# Nanobody substitutions against a Streptomyces bulb-type lectin domain-containing protein

Target sequence: MTSKPKGKLMRTLMVGAAVLASLTLTTSAHAAAGSDHLNAGEALYPGQSISNETASGLTTLTMQDNGDLVLQASDGRVCWHSNTTTGFYAIYQSDDNFVVYDQGNHPVWASGTQGDGGDTTNVNMYGQVWVGEDEITGGYCVQ

Starting nanobody, numbered sequentially along the chain: QVQLQESGGGLVQAGGSLRLSCAASGNISSSRTMGWYRQAPGKEREFVAAITSSGSTNYADSVKGRFTISRDNAKNTVYLQMNSLKPEDTAVYYCASLSDQYWGQGTQVTVSS

Backbone model:
């Protein structure tokens, strides 16, 4: 299984205008939100996420307000999490490490992938999280 | 290899305003998540504000509505506009590239009553 899906064309066409207009007042596409990846230097702040469509629906990696970085399937099942309580933001660093920091900027979780190569942290269409060329979640986050 | 230089600190009366600047050497701030932190004497460093590469912002609760982070990518510079300053805002303010964990030397802000 390859580590990097190439379907990054972000569908600016947001098809089906009627489809999404009404149900939620999704207030926001955050800078990383609406994307399946973080480029080097990009971060998720509380409430922000990256996601990808899988065969069973949208799989989402979220930096939650409760301090945990959590990968969830479309039905809400938690497939993986950093298991942190004080995390504030998650950032894919220029050294290829993916790190959760607290508000004092102390690391509280890291992927440990610095120097392993690659150019994104992403959720792929199989519901896996890849940090550069390293898959970190150990399974498929689909229903 | 990236250097961050803060400026714009100083002494100001409560209720006043200051704008801090953070000039980055090299071509790094436009694609980076940049932040401002502060440290008062005897206290731990604390988060103030951050701006992502796409321009999304986040603020500490204590400064929301009073402080604004912004960036000028053409000048490779990040700003912190601080309004309605309080004595509690007295601290050394540090600029950081959070994407790289590079930190400036800090600039002193002192708010007198």
């Amino acid at each position: 299984m390859t580590s990097k899906p190439k379907g990054k064309l972000m569908r600016t066409l947001m098809v089906g205008a009627a489809v999404l207009a009404s149900l939620t007042l999704t207030t926001s596409a955050h800078a990383a939100a609406g994307s399946d990846h973080l480029n080097a230097g990009e971060a998720l702040y509380p409430g922000q996420s990256i996601s990808n469509e899988t065969a069973s629906g949208l799989t989402t990696l979220t930096m939650q307000d409760n301090g945990d970085l959590v990968l969830q399937a479309s039905d809400g099942r938690v497939c993986w999490h950093s298991n942190t309580t004080t995390g504030f933001y998650a950032i894919y660093q220029s050294d290829d490490n993916f790190v959760v920091y607290d508000q004092g900027n102390h690391p509280v979780w890291a992927s440990g992938t610095q120097g392993d190569g690659g150019d994104t942290t992403n959720v792929n269409m199989y519901g896996q999280v890849w940090v550069g060329e390293d898959e970190i979640t150990g399974g498929y986050c689909v229903q | 290899q990236v250097q961050l230089q803060e400026s714009g600190g100083g002494l100001v009366q409560a209720g006043g305003s200051l704008r801090l600047s953070c000039a980055a050497s090299g071509n790094i701030s436009s694609s980076r998540t940049m932040g401002w932190y502060r440290q008062a004497p005897g206290k731990e460093r604390e988060f103030v504000a951050a701006i992502t590469s796409s321009g999304s912002t986040n603020y500490a609760d204590s400064v929301k509505g009073r402080f604004t982070i912004s960036r000028d990518n053409a000048k490779n510079t990040v700003y912190l506009q601080m309004n309605s300053l309080k004595p509690e805002d007295t601290a050394v303010y540090y600029c950081a590239s959070l994407s790289d964990q590079y930190w400036g030397q800090g600039t002193q802000v002192t708010v007198s009553s």

All structures here are computed, as is every verdict on whether binding strengthens, weakens or holds; nothing was measured.

## Candidate 1: aspartate 100 to asparagine

Predicted affinity falls sharply with this CDR3 substitution. Asp100 hydrogen-bonds to the target's Ser94, whereas the variant cannot be placed reliably. Asparagine has a similar shape but is neutral, so the negative charge may matter.

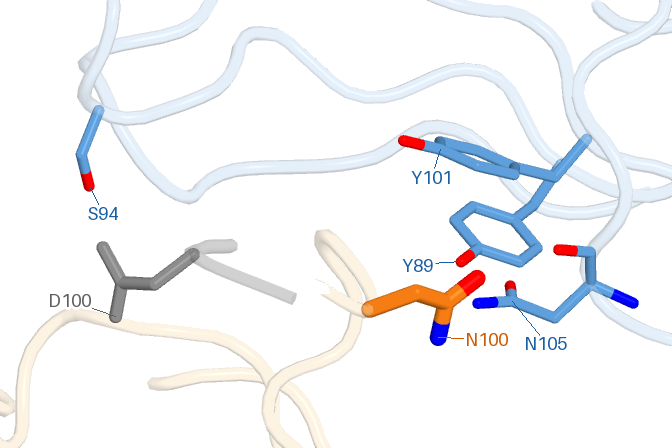
Aspartate 100 to asparagine, overlaid on the earlier pose near target Ser94 and Asn105, with the old side chain gray, the new one orange and target residues blue. Here and below, any dashes link polar atoms that lie close in one sampled model; the text goes by what most predictions agree on, which may be fewer bonds.

## Candidate 2: serine 31 to aspartate, arginine 32 to tyrosine, serine 53 to tryptophan

Computed binding goes down steeply. These CDR1 and CDR2 positions only graze the target to begin with. Asp31 still does, but Tyr32 and Trp53 find no stable partner. The binder's Thr33 and Thr52 also lose their packing on target Tyr45, which may explain the decline.

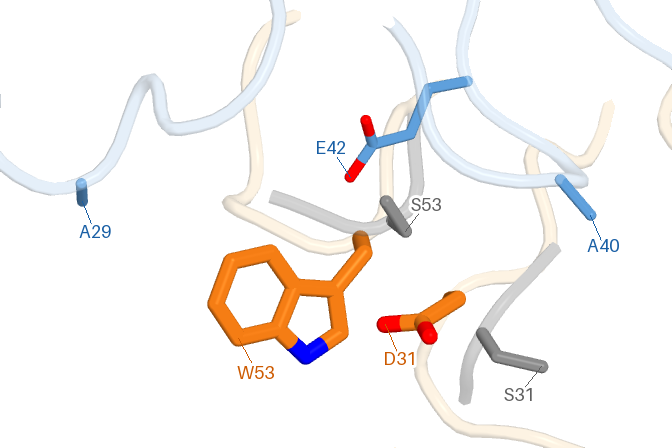
Serine 53 to tryptophan and serine 31 to aspartate, with target Ala29, Ala40 and Glu42.

## Candidate 3: aspartate 100 to glycine

The result is a large fall in predicted affinity and an uncertain pose. Glycine removes the side chain that bonds to target Ser94 and may loosen CDR3. Like asparagine, it also removes the charge.

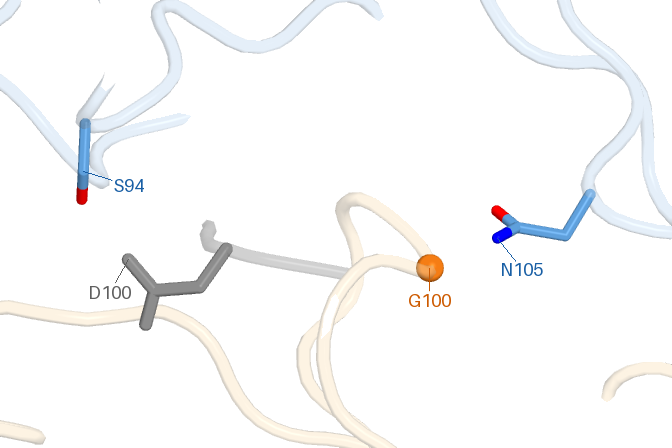
Aspartate 100 to glycine, overlaid on the earlier pose near target Ser94 and Asn105.

## Candidate 4: threonine 33 to serine, leucine 98 to asparagine, serine 99 to glycine

Computed binding drops far, and no dependable pose emerges. Thr33 in CDR1 and Ser99 in CDR3 originally hydrogen-bond to the backbone of target Gly41, while Thr33 and Leu98 lie against target Tyr45 and Tyr89, respectively. The replacements offer less nonpolar surface and one fewer hydroxyl, a plausible combined cost.

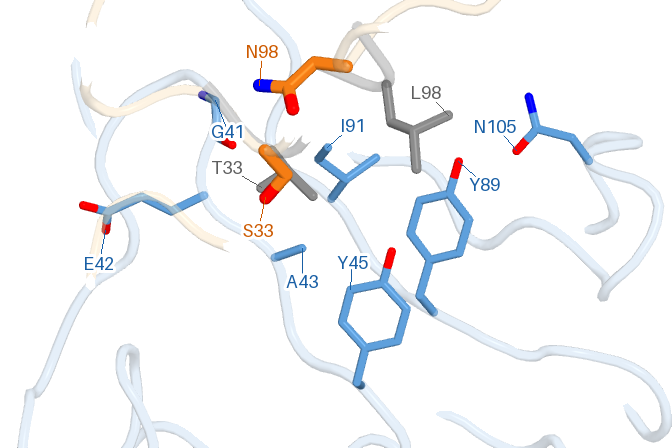
Leucine 98 to asparagine and threonine 33 to serine, overlaid on the earlier pose near target Gly41, Tyr45 and Tyr89.

## Candidate 5: alanine 50 to isoleucine, serine 99 to methionine, glutamine 101 to methionine

Predicted affinity falls heavily, with the binder's placement unresolved. The methionines cannot reproduce the side-chain hydrogen bonds from Ser99 to target Gly41 and from Gln101 to target Asn105. In CDR2, isoleucine may crowd target Tyr45, which Ala50 already touches.

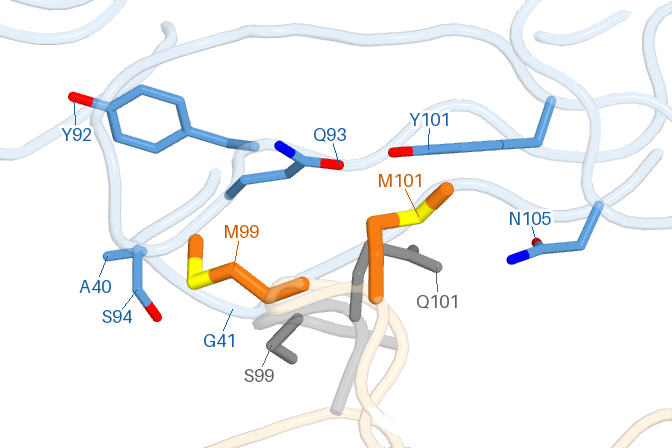
Serine 99 and glutamine 101 to methionine, overlaid on the earlier pose near target Gly41, Ser94, Tyr101 and Asn105.

## Candidate 6: serine 31 to leucine, threonine 52 to valine, serine 53 to glutamine

Again computed binding goes down sharply and the pose is unreliable. Of the original residues, only Thr52 makes firm contact, with target Tyr45. Valine keeps its shape without its hydroxyl, but the contacts do not explain so large a loss.

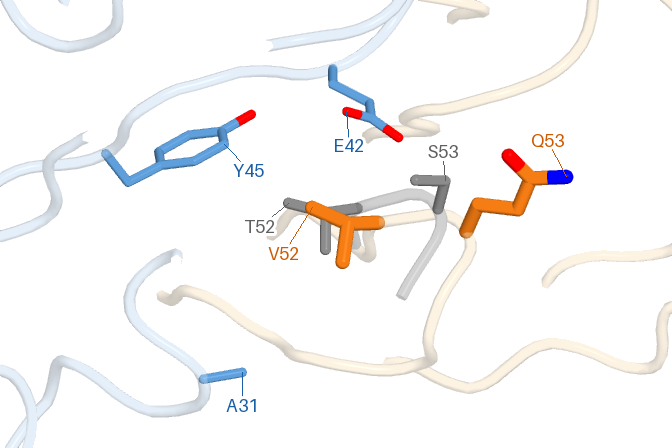
Threonine 52 to valine and serine 53 to glutamine, with target Ala31, Glu42 and Tyr45.

## Candidate 7: leucine 98 to isoleucine, aspartate 100 to isoleucine, glutamine 101 to tyrosine

This CDR3 set lowers predicted affinity greatly and gives no trustworthy complex. It replaces the polar groups that bond to target Ser94 and Asn105 and reshapes the side chain against target Tyr89. Position 100 could suffice, given its earlier sensitivity.

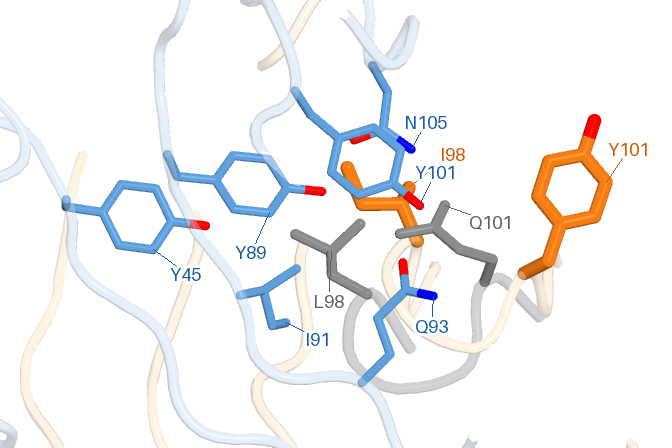
Glutamine 101 to tyrosine and leucine 98 to isoleucine, overlaid on the earlier pose near target Tyr89, Tyr101 and Asn105.

## Candidate 8: serine 53 to glycine, serine 56 to threonine, leucine 98 to valine

Although the changes are modest, computed binding goes far down, leaving the pose in doubt. Valine may be too short to reach target Tyr89, and threonine may disturb the hydrogen bond from Ser56 in CDR2 to target Gln48.

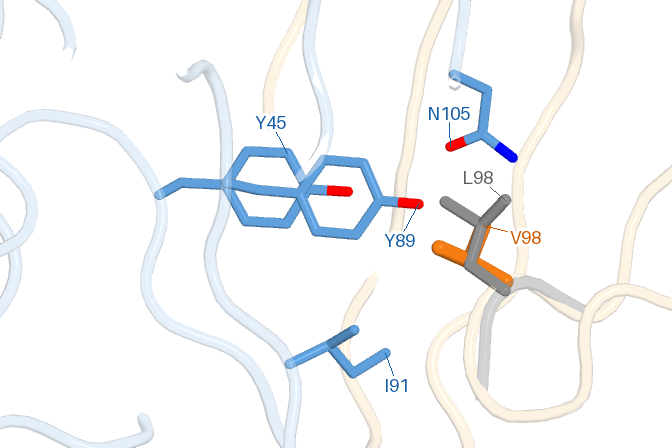
Leucine 98 to valine, overlaid on the earlier pose near target Tyr45, Tyr89 and Ile91.

## Candidate 9: leucine 98 to lysine, serine 99 to glycine, glutamine 101 to glutamate

A steep fall in predicted affinity follows, without a convincing pose. Two charges replace neutral residues that rest on target Tyr89 and Tyr101, where burial could be costly. The hydroxyl that bonds to target Gly41 also disappears.

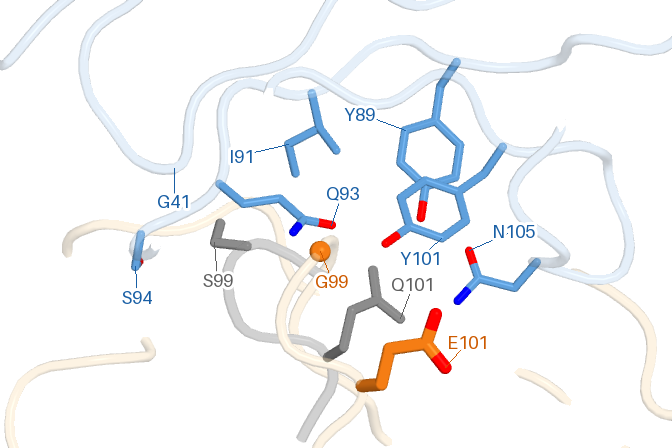
Serine 99 to glycine and glutamine 101 to glutamate, overlaid on the earlier pose near target Gly41, Tyr101 and Asn105.

## Candidate 10: serine 54 to aspartate

Predicted affinity rises, making this the best design so far. In CDR2, Ser54 brushes target Ala31, while Asp54 has no persistent contact, and the binder's Thr33 stops packing on target Tyr45. The contacts do not explain the gain; longer-range electrostatics is one possibility.

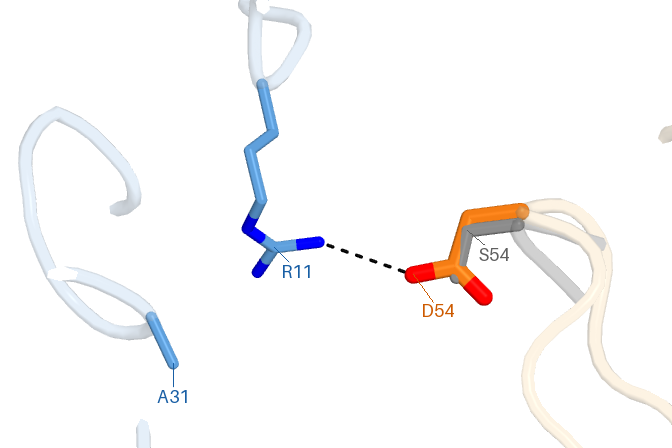
Serine 54 to aspartate, with target Arg11 and Ala31.

## Candidate 11: aspartate 54 to serine, serine 56 to tryptophan, asparagine 58 to tyrosine

Computed binding goes down relative to candidate 10. In CDR2, Tyr58 retains the packing of Asn58 on target Tyr45 and adds a hydrogen bond to target Gln48. Ser56 has no lasting contact in candidate 10, and Trp56 merely skims that glutamine. Reverting Asp54 may outweigh these additions.

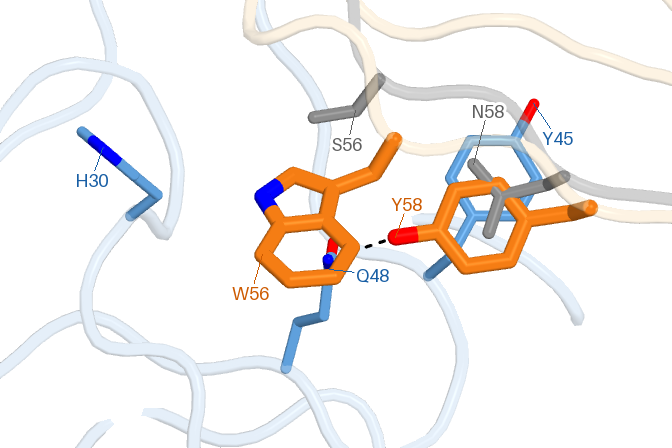
Asparagine 58 to tyrosine and serine 56 to tryptophan, with target His30, Tyr45 and Gln48.

## Candidate 12: serine 31 to leucine, serine 56 to tryptophan, asparagine 58 to tyrosine

Computed binding goes up, and this becomes the best design so far. Trp56 now lies against target His30, Tyr45 and Gln48, while Tyr58 extends beyond Tyr45 to target Pro46 and Phe88. Broad rings plausibly suit this ring-rich surface. Leu31 gives up the faint contacts of Ser31.

Elsewhere, the binder's Arg32 settles against target Gly41, and Ser99 trades its hydrogen bond to Gly41 for another to target Ser94. Leu98 loosens from target Tyr89, and Asp100 loses its bond to Ser94. Candidate 11 has the same aromatic pair, so the benefit appears to depend on Asp54, Leu31 or both.

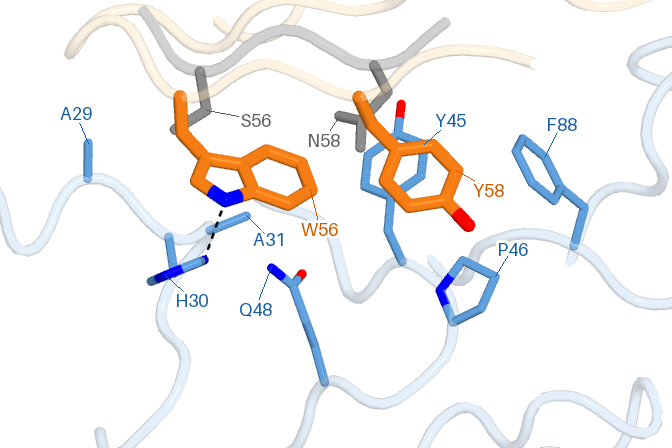
Asparagine 58 to tyrosine and serine 56 to tryptophan, with target His30, Tyr45, Pro46, Gln48 and Phe88.

## Candidate 13: threonine 52 to glycine, leucine 98 to histidine, glutamine 101 to tyrosine

Against candidate 12, predicted affinity falls markedly and the pose becomes uncertain. Thr52 and Leu98 make little contact at this stage, but Gln101 rests on target Tyr101 and bonds to target Asn105. A rigid ring may fit poorly in place of its flexible amide.

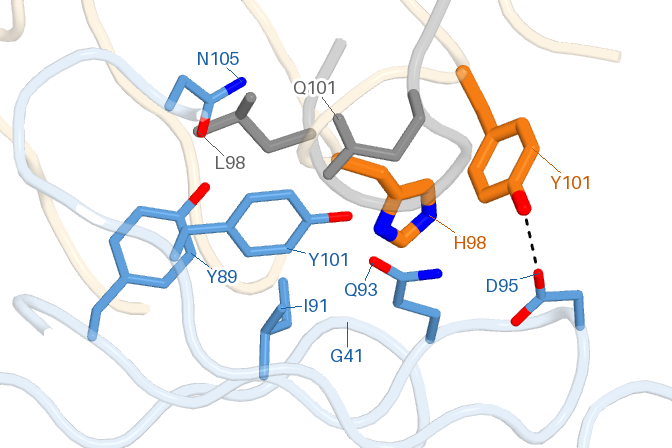
Leucine 98 to histidine and glutamine 101 to tyrosine, with target Tyr89, Tyr101 and Asn105.

## Candidate 14: aspartate 54 to leucine, serine 99 to arginine, aspartate 100 to arginine

Computed binding goes down drastically, with no credible placement. The binder loses two acidic residues, each favored in single substitutions, and gains two positive charges. Arginine may also be too large for position 99, whose backbone bonds to target Ser94.

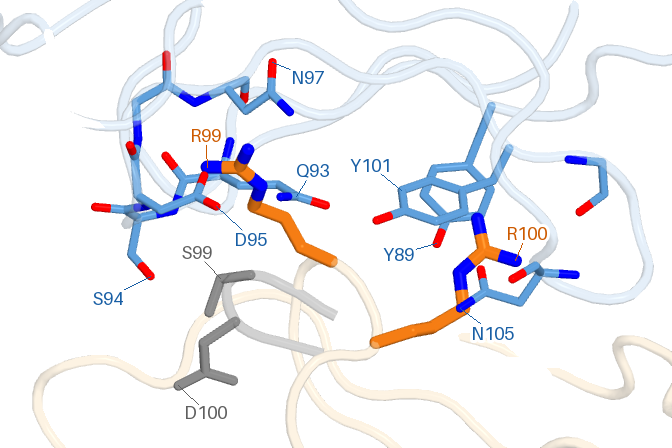
Serine 99 and aspartate 100 to arginine, overlaid on the earlier pose near target Ser94, Asp95 and Asp96.

## Candidate 15: arginine 32 to glycine, threonine 52 to serine, serine 53 to tryptophan

Predicted affinity rises over candidate 12, giving a new best design so far. Gly32 touches target Gly41 more lightly than Arg32 does, Ser52 just reaches target His30, and Trp53, like Ser53, has no stable partner. The binder's Leu98 regains target Tyr89, while Ser99 stops packing on Gly41. Smaller residues at 32 and 52 may let the loops settle differently, but no single substitution can be credited.

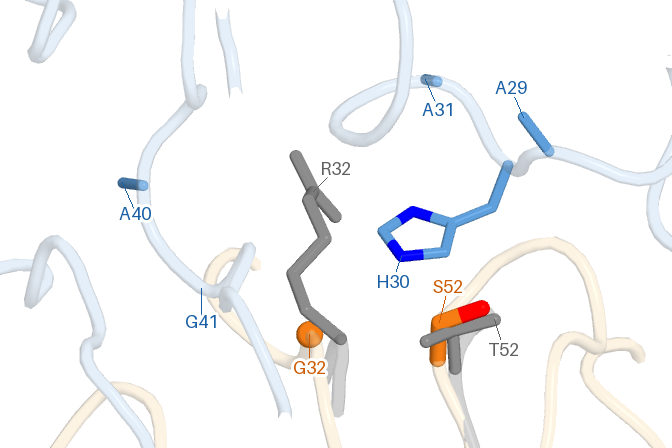
Arginine 32 to glycine and threonine 52 to serine, with target His30, Ala40 and Gly41.

## Candidate 16: threonine 33 to asparagine, threonine 57 to serine, serine 99 to asparagine

Compared with candidate 15, computed binding goes down sharply. Asn33 keeps the backbone pairing with target Gly41 but loses the side-chain bond of Thr33. Asn99 bonds to and packs against target Gly41 and Ser94, yet lacks the backbone pairing of Ser99 with Ser94. Position 57 stays out of contact. The new contacts apparently do not compensate for the original geometry.

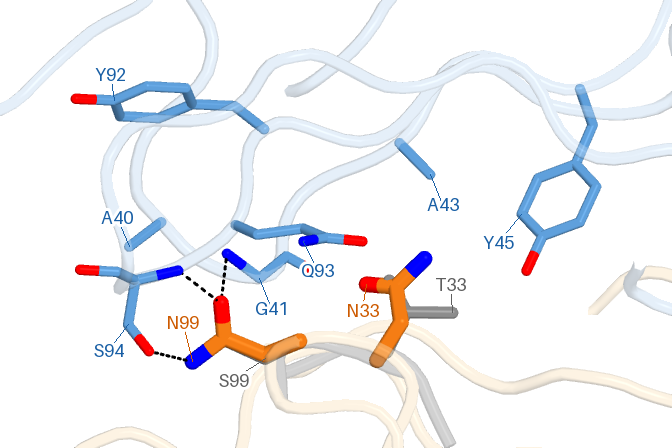
Serine 99 and threonine 33 to asparagine, with target Gly41, Tyr45 and Ser94.

## Candidate 17: serine 52 to arginine, aspartate 54 to glutamine, serine 99 to asparagine

Predicted affinity falls a long way, and the complex cannot be modelled with confidence. Asp54 rests against target His30 in candidate 15, with Ser52 close by. Longer, more positive replacements may disrupt that patch, while Asn99 may again disturb the pairing with target Ser94.

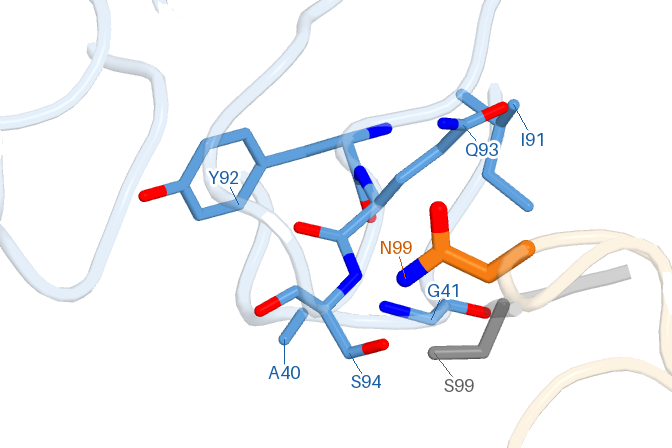
Serine 99 to asparagine, overlaid on the earlier pose near target Gly41, Gln93 and Ser94.

## Candidate 18: serine 30 to asparagine, threonine 57 to valine, tyrosine 58 to leucine

The outcome is a large drop in computed binding. Leu58 keeps target Tyr45 and Phe88 but misses Pro46, and the binder's framework Phe47 loses target Tyr45. In CDR1, Asn30 forfeits a slight contact with target Ser94, while position 57 remains unengaged. Thinner aromatic packing is a likely contributor.

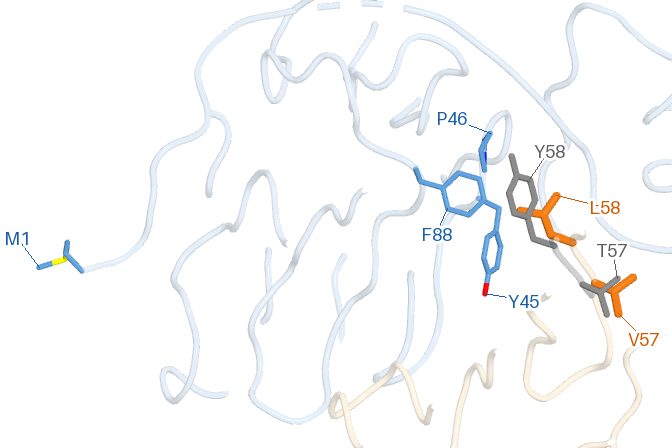
Tyrosine 58 to leucine and threonine 57 to valine, with target Tyr45, Pro46 and Phe88.

## Final design and the target's preferences

Candidate 15 is the best overall, with a confidently modelled interface and predicted affinity far above that of the start. It carries Leu31, Gly32, Ser52, Trp53, Asp54, Trp56 and Tyr58.

Final sequence: QVQLQESGGGLVQAGGSLRLSCAASGNISSLGTMGWYRQAPGKEREFVAAISWDGWTYYADSVKGRFTISRDNAKNTVYLQMNSLKPEDTAVYYCASLSDQYWGQGTQVTVSS

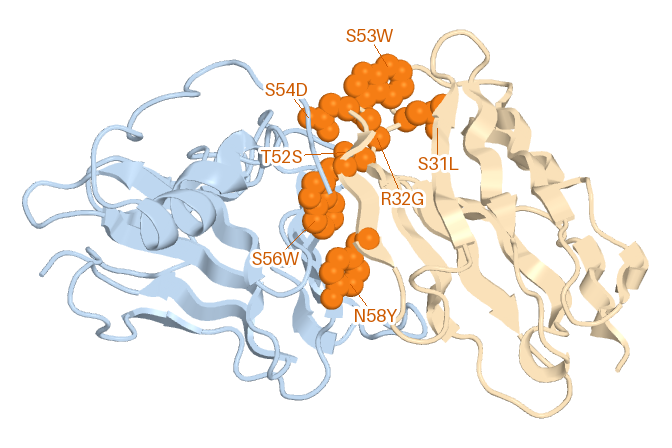
The final complex, with the target pale blue, the binder pale orange and side chains that differ from the start as orange spheres.

The predictions favor aromatic cover around the target's Tyr45, supplied by Trp56, Tyr58 and framework Phe47, with a small Ala50 alongside. These rings also reach target His30, Pro46, Gln48 and Phe88. The pair at 56 and 58 is favored in the presence of Leu31 and Asp54, the latter lying against target His30.

Elsewhere the predictions favor the original residues. Small hydroxyl-bearing Thr33 and Ser99 pair with the backbone at target Gly41 and Ser94, respectively. Nonpolar Leu98 covers target Tyr89, and the neutral amide of Gln101 bonds to target Tyr89, Tyr101 and Asn105. Framework Tyr37 and Trp103 meet target Asn105, and Arg45 bonds to target Gly104, though these three are never varied.

The main things to avoid are removing the aspartates at 54 and 100 and rebuilding CDR3. Every candidate altering positions 98 to 101 has much lower predicted affinity, although only position 100 is tested alone.